# Notebook: reshaping a nanobody against a clostridial acyl carrier protein

A tyrosine near the C-terminal end of the target's last helix gives this site its character: an aromatic ring on a surface rich in acids. The target is the acyl carrier protein of a Clostridiaceae bacterium, a member of the family that carries growing acyl chains in fatty acid synthesis. The binder is a nanobody. Both the structures and the verdicts on binding here come from computation; nothing has been measured at the bench.

Target sequence: MSSQEIFEEIRELIADQLGLEEENITMDSNIIDDLNADSLDIVDIVVTIENEYDISIPDEDAQRLATVGDAVDFIYQQNK

Starting nanobody sequence: EVQLVESGGGLVQAGGSLRLSCVASGIEIELYALAWYRQPPGNERDWVATILARRLEYADSVKGRFTVSRDNAKNTLYLQMNSLEPEDTATYYCWDEDNEIWGQGTLVTVSS

Modelled complex:
Amino acid sequence: MSSQEIFEEIRELIADQLGLEEENITMDSNIIDDLNADSLDIVDIVVTIENEYDISIPDEDAQRLATVGDAVDFIYQQNK
Amino acid sequence: EVQLVESGGGLVQAGGSLRLSCVASGIEIELYALAWYRQPPGNERDWVATILARRLEYADSVKGRFTVSRDNAKNTLYLQMNSLEPEDTATYYCWDEDNEIWGQGTLVTVSS
Repeated sequence: MSSQEIFEEIRELIADQLGLEEENITMDSNIIDDLNADSLDIVDIVVTIENEYDISIPDEDAQRLATVGDAVDFIYQQNK
Repeated sequence: EVQLVESGGGLVQAGGSLRLSCVASGIEIELYALAWYRQPPGNERDWVATILARRLEYADSVKGRFTVSRDNAKNTLYLQMNSLEPEDTATYYCWDEDNEIWGQGTLVTVSS
């Protein structure tokens, strides 16, 4: 699965969870600071990613997913 | 159609520096996993470095000497090579890991 395909799916997922428009979400978007996610939103996003991609995200890795691109890279590397 | 065009290769003395460029068309390089490979004369292509959305990875043999970066406005991937050694002599290729597309390569020769 390519980085572009993962980005498109993650962008849609985040937009749906946070009530945002996809066009305002980029690889550089900070999930908290730019997209205004709170702590419950982060938990929901992580759980949805784990279920959607059938992966496990340990807490220490979840803490490092500050931007959309961080999430994309993590997923890309799990599927290699 | 996706195309990658490398440039910046040449002859350089050991200890010198060189910066390679890879200009992409048909993709937005910030959305794709890209890499540098090199093929020493008479050998197979060896991985050098990978750039993801946020992460950079380097082969042990080039860590601390080579730096990969990109300029999204120019749609260009760079490889800054410092402290060059004769063992770095190779044809350097840009690789789009997602589309599995190679550039045509640029030759780097490091003389002692």

Residues are numbered sequentially along each chain, not by an antibody scheme. The tyrosine is Tyr76. In the starting model, the binder's Ala33 (CDR1) and Leu52 (CDR2) rest against it, and Glu97 (CDR3) hydrogen-bonds to it. Nearby, the binder's Leu31 lies against the target's Gln4, Phe7 and Met27, while its Arg54 forms salt bridges with the target's Asp28 and Asp70. Each trial alters the best design so far.

## Trial 1: p.Leu52Lys with p.Arg54Tyr

Both mutations fall in CDR2. Leu52 touches the target's Asp73, Tyr76 and Gln77. Arg54 pairs with Asp28 and Asp70, hydrogen-bonds to Thr67 and lies over Gly69.

The pair is expected to reduce affinity greatly, so the starting design stays. The model finds no dependable placement for either new side chain. Tyrosine cannot supply the positive charge that arginine offers the two acids, a likely part of the loss, but the trial does not separate the two mutations.

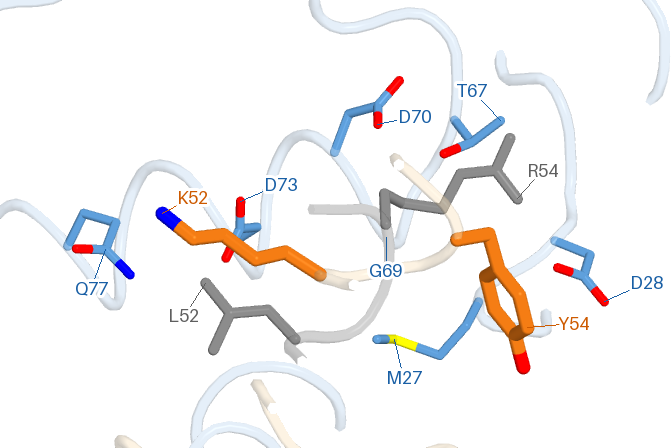
Close-up of p.Leu52Lys and p.Arg54Tyr, with the old side chains in gray, the new ones in orange and the target's residues, including Asp28, Asp70 and Asp73, in blue. The close-ups each come from a single predicted structure, whose polar contacts are dashed; a bond that most other predictions lack is treated as absent in the text.

## Trial 2: p.Leu31Phe

Leu31, in CDR1, fills a greasy spot formed by the target's Phe7, Met27 and the chain of Gln4. Its backbone also hydrogen-bonds to the backbone of Gln4.

The phenylalanine version is predicted to bind about as well as its parent, and the best design so far is unchanged. Phe31 keeps all of these contacts, and the binder's Asp98 gains a hydrogen bond to Tyr76. One apolar side chain has replaced another, which probably explains the small effect.

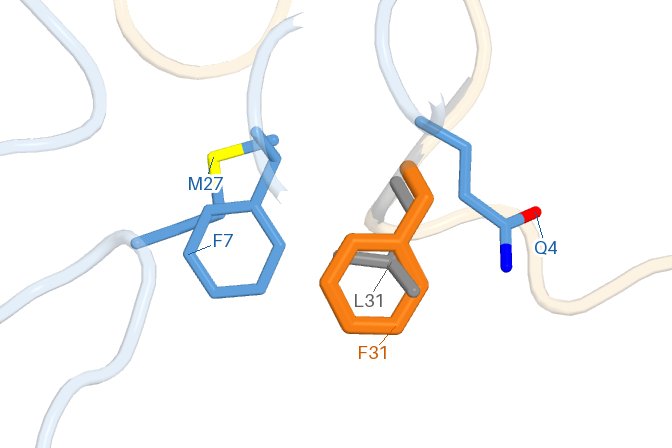
Close-up of p.Leu31Phe beside the target's Gln4, Phe7 and Met27.

## Trial 3: p.Tyr32Leu

Next door in CDR1, Tyr32 lies along the target's Gln4 and hydrogen-bonds to it.

With leucine here, the design is a poorer predicted binder, and it is set aside. The model no longer positions this residue reliably. A plausible reason is polarity: leucine brings a purely greasy side chain to a patch lined by the polar Ser3 and Gln4.

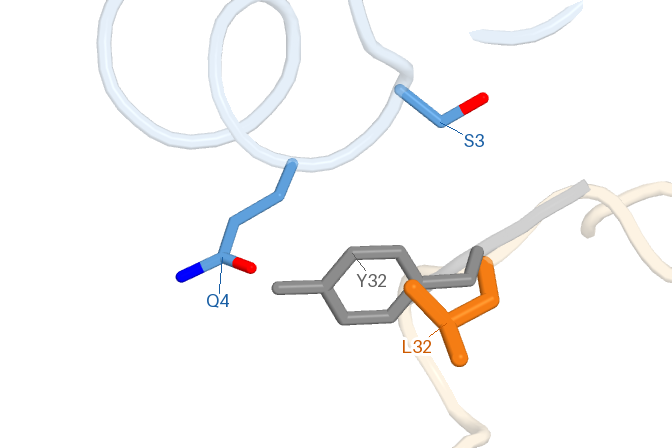
Close-up of p.Tyr32Leu near the target's Ser3 and Gln4.

## Trial 4: p.Tyr32Ser

The same tyrosine, with the same hold on the target's Gln4, is now exchanged for serine.

This mutation is predicted to stabilize the complex, and it is carried forward as the best design so far. Ser32 itself has only a glancing contact with the target's Ser3. Around it, the backbones of the binder's Leu31 and Ala33 now hydrogen-bond to Ser3, while Leu31 gives up its backbone bond to Gln4. A small, polar side chain may suit this patch better than a large one, leaving the loop freer to settle.

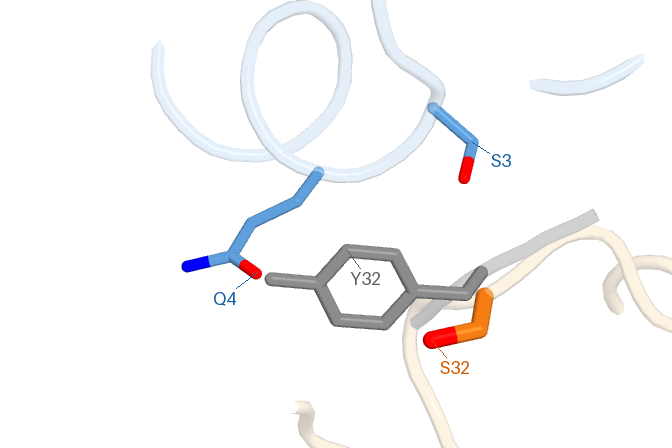
Close-up of p.Tyr32Ser near the target's Ser3 and Gln4.

## Trial 5: p.Glu30Lys, p.Leu52Gly and p.Asp98His

Three loops change at once. Glu30 (CDR1) sits close to the target's Asp28, a like charge. Leu52 (CDR2) touches Ser3, Asp73 and Tyr76. Asp98 (CDR3) lies against Ser2 and hydrogen-bonds to Ser3, including its backbone, and to Tyr76.

Together the mutations are predicted to destabilize the complex severely, and none is kept. No trustworthy arrangement emerges for the three new residues. Glycine has no side chain with which to replace leucine's contacts, which may contribute, but the blame cannot be divided.

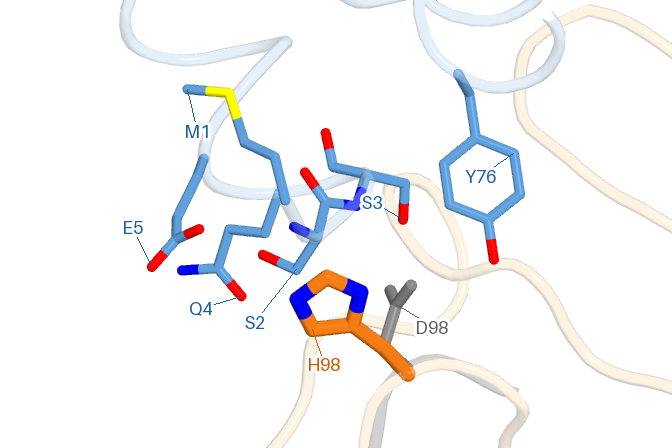
Close-up of p.Asp98His, with the variant laid onto the earlier design's pose, near the target's Ser2, Ser3 and Tyr76.

## Trial 6: p.Leu31Ile with p.Glu97Gln

Leu31 still covers the target's Gln4, Phe7 and Met27, with its backbone bonded to Ser3. Glu97, in CDR3, hydrogen-bonds to Tyr76, lies against its ring and forms a salt bridge with the target's Lys80.

The double mutant is a better predicted binder and becomes the best design so far. Ile31 retains every contact of the leucine. Gln97 keeps its hold on Tyr76 but loses the salt bridge, and the binder's Asp98 now also leans on Tyr76. These contacts do not clearly explain the gain, and the credit remains shared.

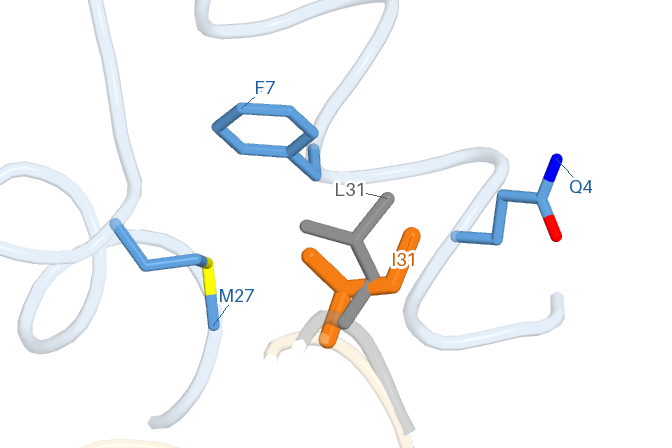
Close-up of p.Leu31Ile beside the target's Gln4, Phe7 and Met27.

## Trial 7: p.Leu52Lys

This mutation now stands alone. Leu52 touches the target's Ser3, Asp73 and Tyr76.

Lysine is expected to reduce affinity by a wide margin, so leucine stays. The new side chain has no reliable position in the model. An acid nearby might seem to invite a positive charge, but burying lysine's charge probably costs more than Asp73 repays.

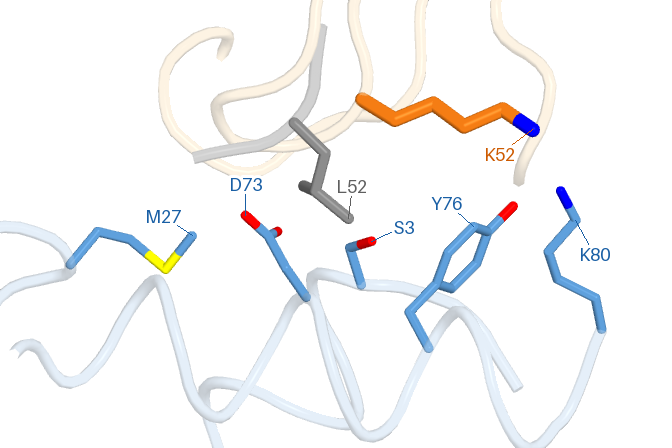
Close-up of p.Leu52Lys near the target's Ser3, Asp73 and Tyr76.

## Trial 8: p.Ser32Arg, p.Arg55Lys and p.Asp98Gly

Ser32 only grazes the target's Ser3. Arg55, in CDR2, forms a salt bridge with Asp73. Asp98 holds Ser3 and Tyr76 through hydrogen bonds and also touches Ser2.

The triple mutant is a far poorer predicted binder and goes no further. The model leaves all three positions unsettled. Glycine cannot make the side-chain hydrogen bonds of Asp98, a probable contributor, though the other two mutations may matter as well.

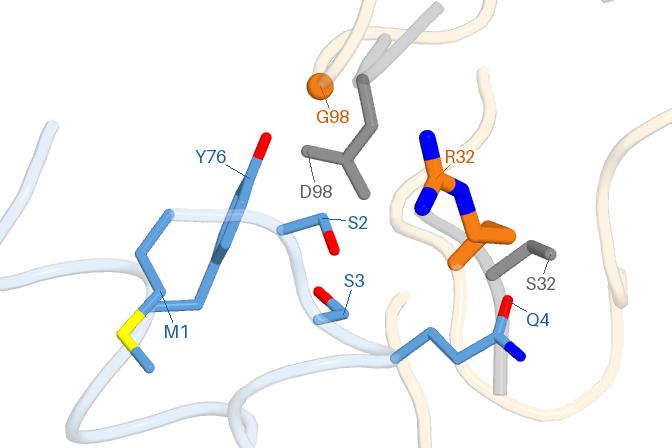
Close-up of p.Asp98Gly and p.Ser32Arg near the target's Ser2, Ser3, Gln4 and Tyr76.

## Trial 9: p.Ala33Phe

Ala33, at the end of CDR1, is a small residue resting against the target's Tyr76.

Replacing it with phenylalanine is predicted to destabilize the complex greatly, so alanine remains. The model gives the new ring no dependable place. Two aromatic rings can stack well where there is room, so the likely problem is bulk.

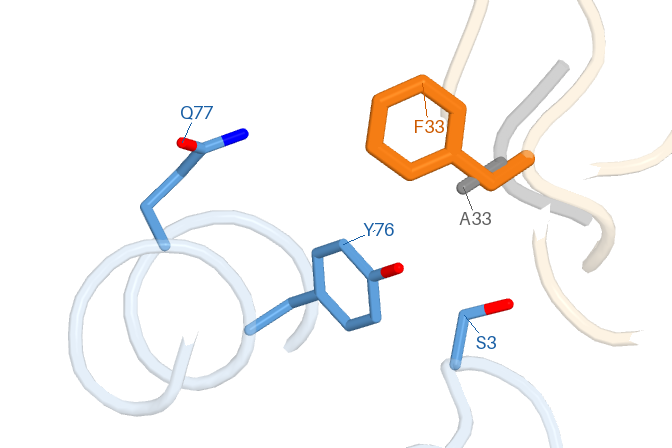
Close-up of p.Ala33Phe near the target's Ser3, Tyr76 and Gln77.

## Trial 10: p.Ile31Met, p.Arg54Gln and p.Arg55Met

Ile31 occupies the apolar spot by the target's Phe7 and Met27. Arg54 forms a salt bridge with Asp70, and Arg55 forms one with Asp73.

As a set, these mutations are expected to reduce affinity, and the best design so far stands. Met31 still covers Gln4, Phe7 and Met27. Gln54 hydrogen-bonds to Asp28 and to the backbone of Met27, while Met55 touches Gln77 and bonds to Asp73 through its backbone. Several contacts are therefore new, but both salt bridges are gone, which may be why the design slips.

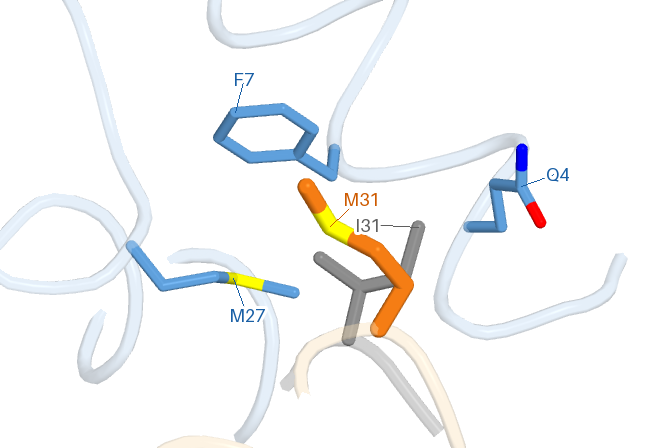
Close-up of p.Ile31Met beside the target's Gln4, Phe7 and Met27.

## Trial 11: p.Leu52Phe, p.Arg54Leu and p.Asp98Leu

Leu52 touches the target's Ser3, Asp73 and Tyr76. Arg54 pairs with Asp70. Asp98 hydrogen-bonds to Ser3 and Tyr76.

This greasy trio makes a far poorer predicted binder, and it is dropped. None of the new side chains is placed with any certainty. Two of the mutations swap a charged residue for leucine, which can neither pair with Asp70 nor replace the hydrogen bonds of Asp98; that is a reasonable, unproven explanation.

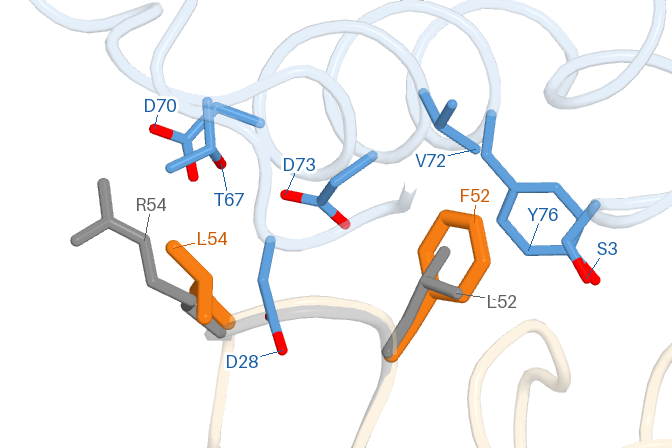
Close-up of p.Leu52Phe and p.Arg54Leu, with the variant laid onto the earlier design's pose, near the target's Ser3, Asp70, Asp73 and Tyr76.

## Trial 12: p.Ile31Val, p.Leu52His and p.Glu57Asp

Ile31 covers the target's Gln4, Phe7 and Met27, and Leu52 touches Ser3, Asp73 and Tyr76. Glu57, at the far end of CDR2, has no lasting contact with the target.

The combination is predicted to stabilize the complex and is carried forward as the best design so far. Val31 keeps its predecessor's contacts and adds Ser3. His52 hydrogen-bonds to Ser3 and Asp73 while still lying against Tyr76, and it reaches Val72. Asp57 remains clear of the target. Histidine's mix of ring and polar atoms may suit this mixed surface, but no mutation is tested alone.

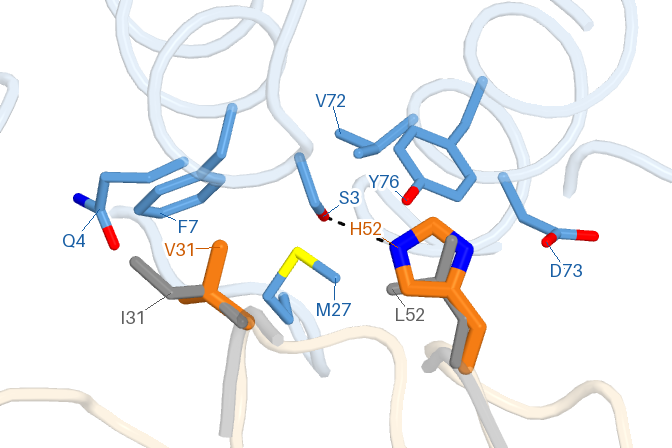
Close-up of p.Leu52His and p.Ile31Val near the target's Ser3, Phe7, Met27, Asp73 and Tyr76.

## Trial 13: p.Ile29Leu, p.His52Leu and p.Arg54Ser

Ile29, in CDR1, makes no lasting contact with the target. His52 bonds to Ser3 and Asp73, and Arg54 pairs with Asp70 and touches Thr67.

The triple mutant is expected to reduce affinity greatly, so all three residues revert. Leu52 still touches Ser3, Asp73 and Tyr76 but lacks the hydrogen bonds. Ser54 manages a hydrogen bond to Asp70 in place of the salt bridge. Lost polar and charged contacts probably contribute, in proportions that cannot be told.

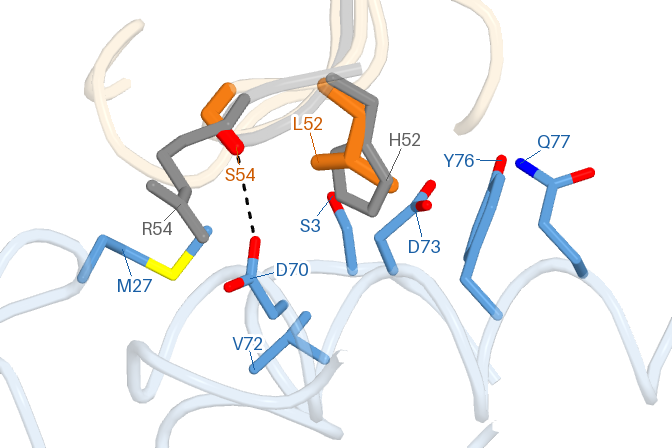
Close-up of p.His52Leu and p.Arg54Ser near the target's Ser3, Asp70, Asp73 and Tyr76.

## Trial 14: p.Arg54Phe with p.Arg55Lys

The two neighboring arginines of CDR2 change together. Arg54 pairs with the target's Asp70 and touches Thr67; Arg55 pairs with Asp73.

The result is a far poorer predicted binder, and both arginines stay. Phe54 leans on Met27, Asp28 and Thr67, and Lys55 touches Asp73 without a salt bridge. Phenylalanine has no charge to offer Asp70, a likely share of the cost.

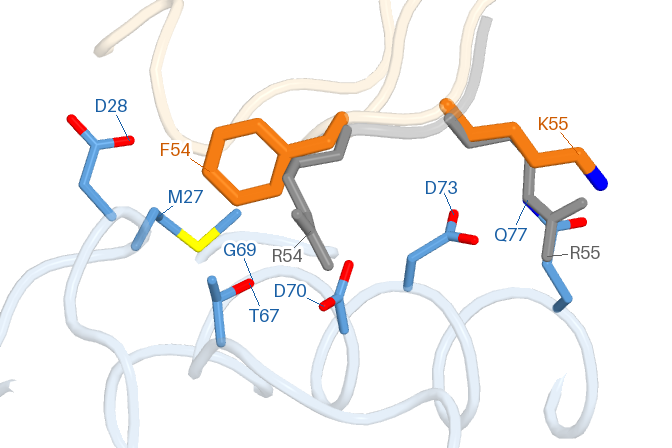
Close-up of p.Arg54Phe and p.Arg55Lys near the target's Met27, Asp28, Thr67, Asp70 and Asp73.

## Trial 15: p.Ala53Leu with p.Arg54Asn

Ala53, in CDR2, rests on the target's Gly69, beside Arg54 with its salt bridge to Asp70.

This pair is predicted to destabilize the complex strongly and is not retained. Leu53 spreads over Met27, Gly69, Val72 and Asp73, so it touches more than alanine did. Asn54 hydrogen-bonds to Asp28, but the pairing with Asp70 is lost. That missing charge may outweigh the added greasy contact, although leucine's bulk could also be at fault.

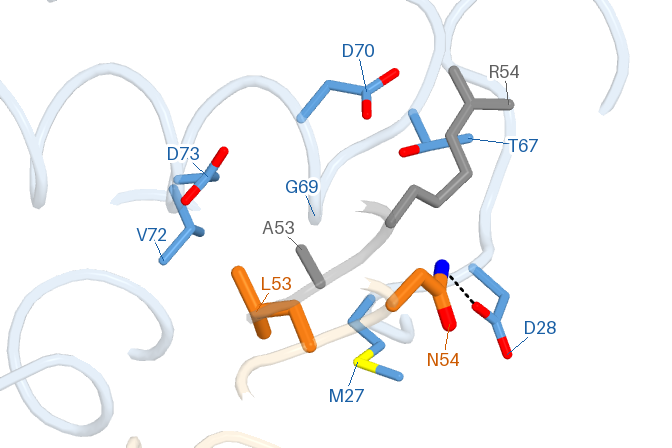
Close-up of p.Ala53Leu and p.Arg54Asn near the target's Met27, Asp28, Gly69, Asp70 and Val72.

## Trial 16: p.Val31Asn

Val31 nestles among the target's Ser3, Gln4, Phe7 and Met27, and its backbone hydrogen-bonds to Ser3.

Asparagine here is expected to reduce affinity greatly, and valine is kept. The model cannot settle the new residue. The mutation is tested alone, so the effect belongs to this position: a polar amide is probably a poor partner for Phe7 and Met27.

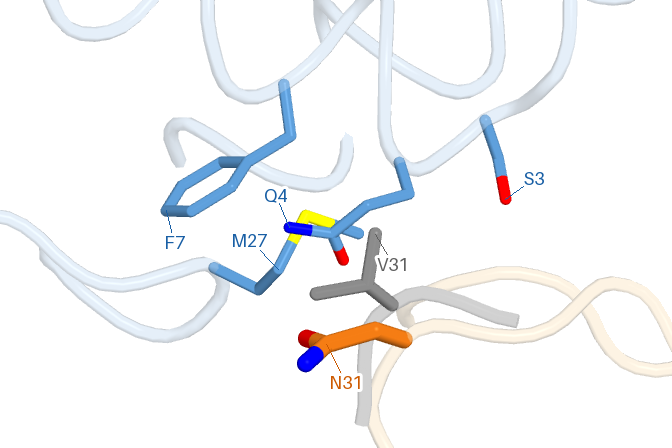
Close-up of p.Val31Asn near the target's Ser3, Gln4, Phe7 and Met27.

## Trial 17: p.Glu28Arg

Glu28 lies at the edge of the interface, in CDR1, where it just reaches the target's Gln4.

Reversing its charge leaves predicted affinity essentially unchanged, and the best design so far stays as it is. Arg28 makes similarly light contact with Gln4 and Phe7. So peripheral a residue probably has little influence.

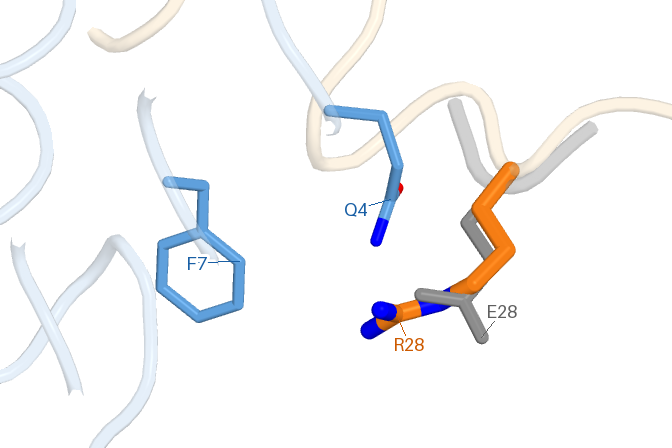
Close-up of p.Glu28Arg near the target's Gln4 and Phe7.

## Trial 18: p.Glu30Phe, p.Val31Leu and p.Arg55Ile

Glu30 hydrogen-bonds to the backbone of the target's Met27, despite sitting near the like-charged Asp28. Val31 covers Phe7 and Met27, and Arg55 pairs with Asp73.

Together these mutations make a far poorer predicted binder, and none is adopted. The model places none of the new residues securely. Isoleucine cannot form the salt bridge to Asp73, which may be part of the reason, but the three effects remain tangled.

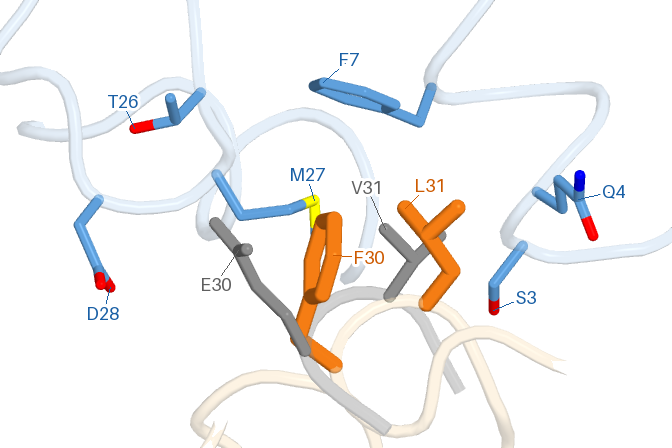
Close-up of p.Val31Leu and p.Glu30Phe near the target's Ser3, Phe7, Met27 and Asp28.

## Trial 19: p.Arg55Lys with p.Asp98Asn

Arg55 pairs with the target's Asp73. Asp98 hydrogen-bonds to Tyr76 and to the backbone of Ser3, and touches Ser2.

The pair is predicted to destabilize the complex greatly, so neither mutation is kept. Neither new side chain finds a dependable position. Lysine keeps the positive charge and asparagine can still hydrogen-bond, so simple chemistry does not explain the size of the loss.

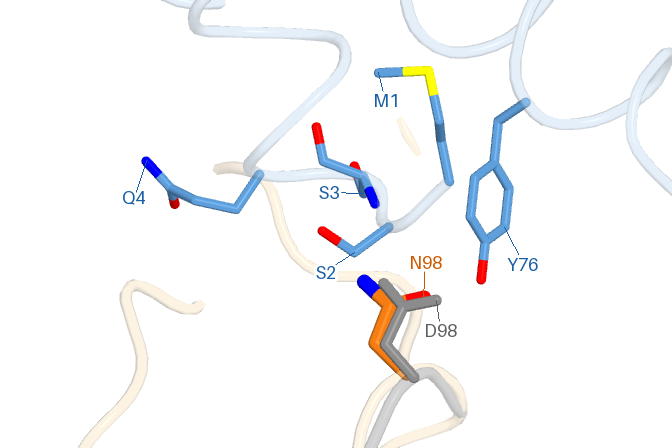
Close-up of p.Asp98Asn, with the variant laid onto the earlier design's pose, near the target's Ser2, Ser3 and Tyr76.

## The design after these trials

The overall best is the design from trial 12, a far better predicted binder than the starting nanobody. It differs by p.Leu31Val, p.Tyr32Ser, p.Leu52His, p.Glu57Asp and p.Glu97Gln.

Final nanobody sequence: EVQLVESGGGLVQAGGSLRLSCVASGIEIEVSALAWYRQPPGNERDWVATIHARRLDYADSVKGRFTVSRDNAKNTLYLQMNSLEPEDTATYYCWDQDNEIWGQGTLVTVSS

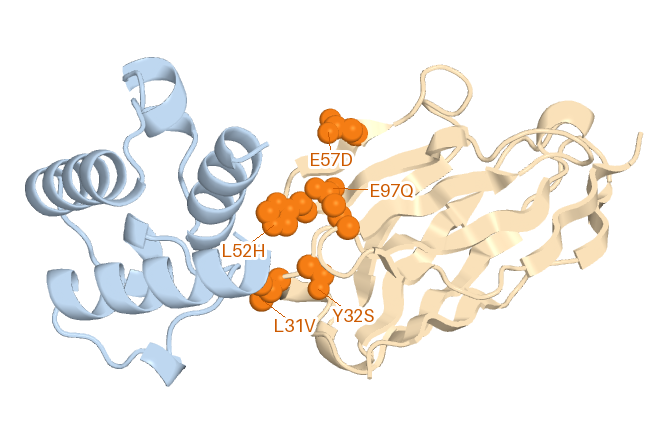
The whole final complex, with the target in pale blue, the binder in pale orange and the side chains that differ from the start as orange spheres.

## What this target wants from a binder

The predictions favor a compact, apolar side chain at binder position 31, against the target's Phe7 and Met27. Valine sits there in the best design, phenylalanine is tolerated in the starting one, and asparagine alone is very costly. At position 32, serine tested alone is favored over both tyrosine and leucine. Position 33 should stay small beside Tyr76.

At position 52, histidine belongs to the best combination, touching Ser3, Asp73 and Tyr76; lysine is clearly disfavored. Arginines at 54 and 55 face Asp70 and Asp73, and every design that replaces either is predicted to do worse, though always with other mutations present. The same doubt applies to Asp98, which holds Ser3 and Tyr76. Gln97 also contacts Tyr76, but its own contribution is not isolated.

The predictions therefore favor keeping the CDR2 arginines and Asp98, matching apolar to apolar around Phe7 and Met27, and avoiding bulk at position 33 and lysine at position 52.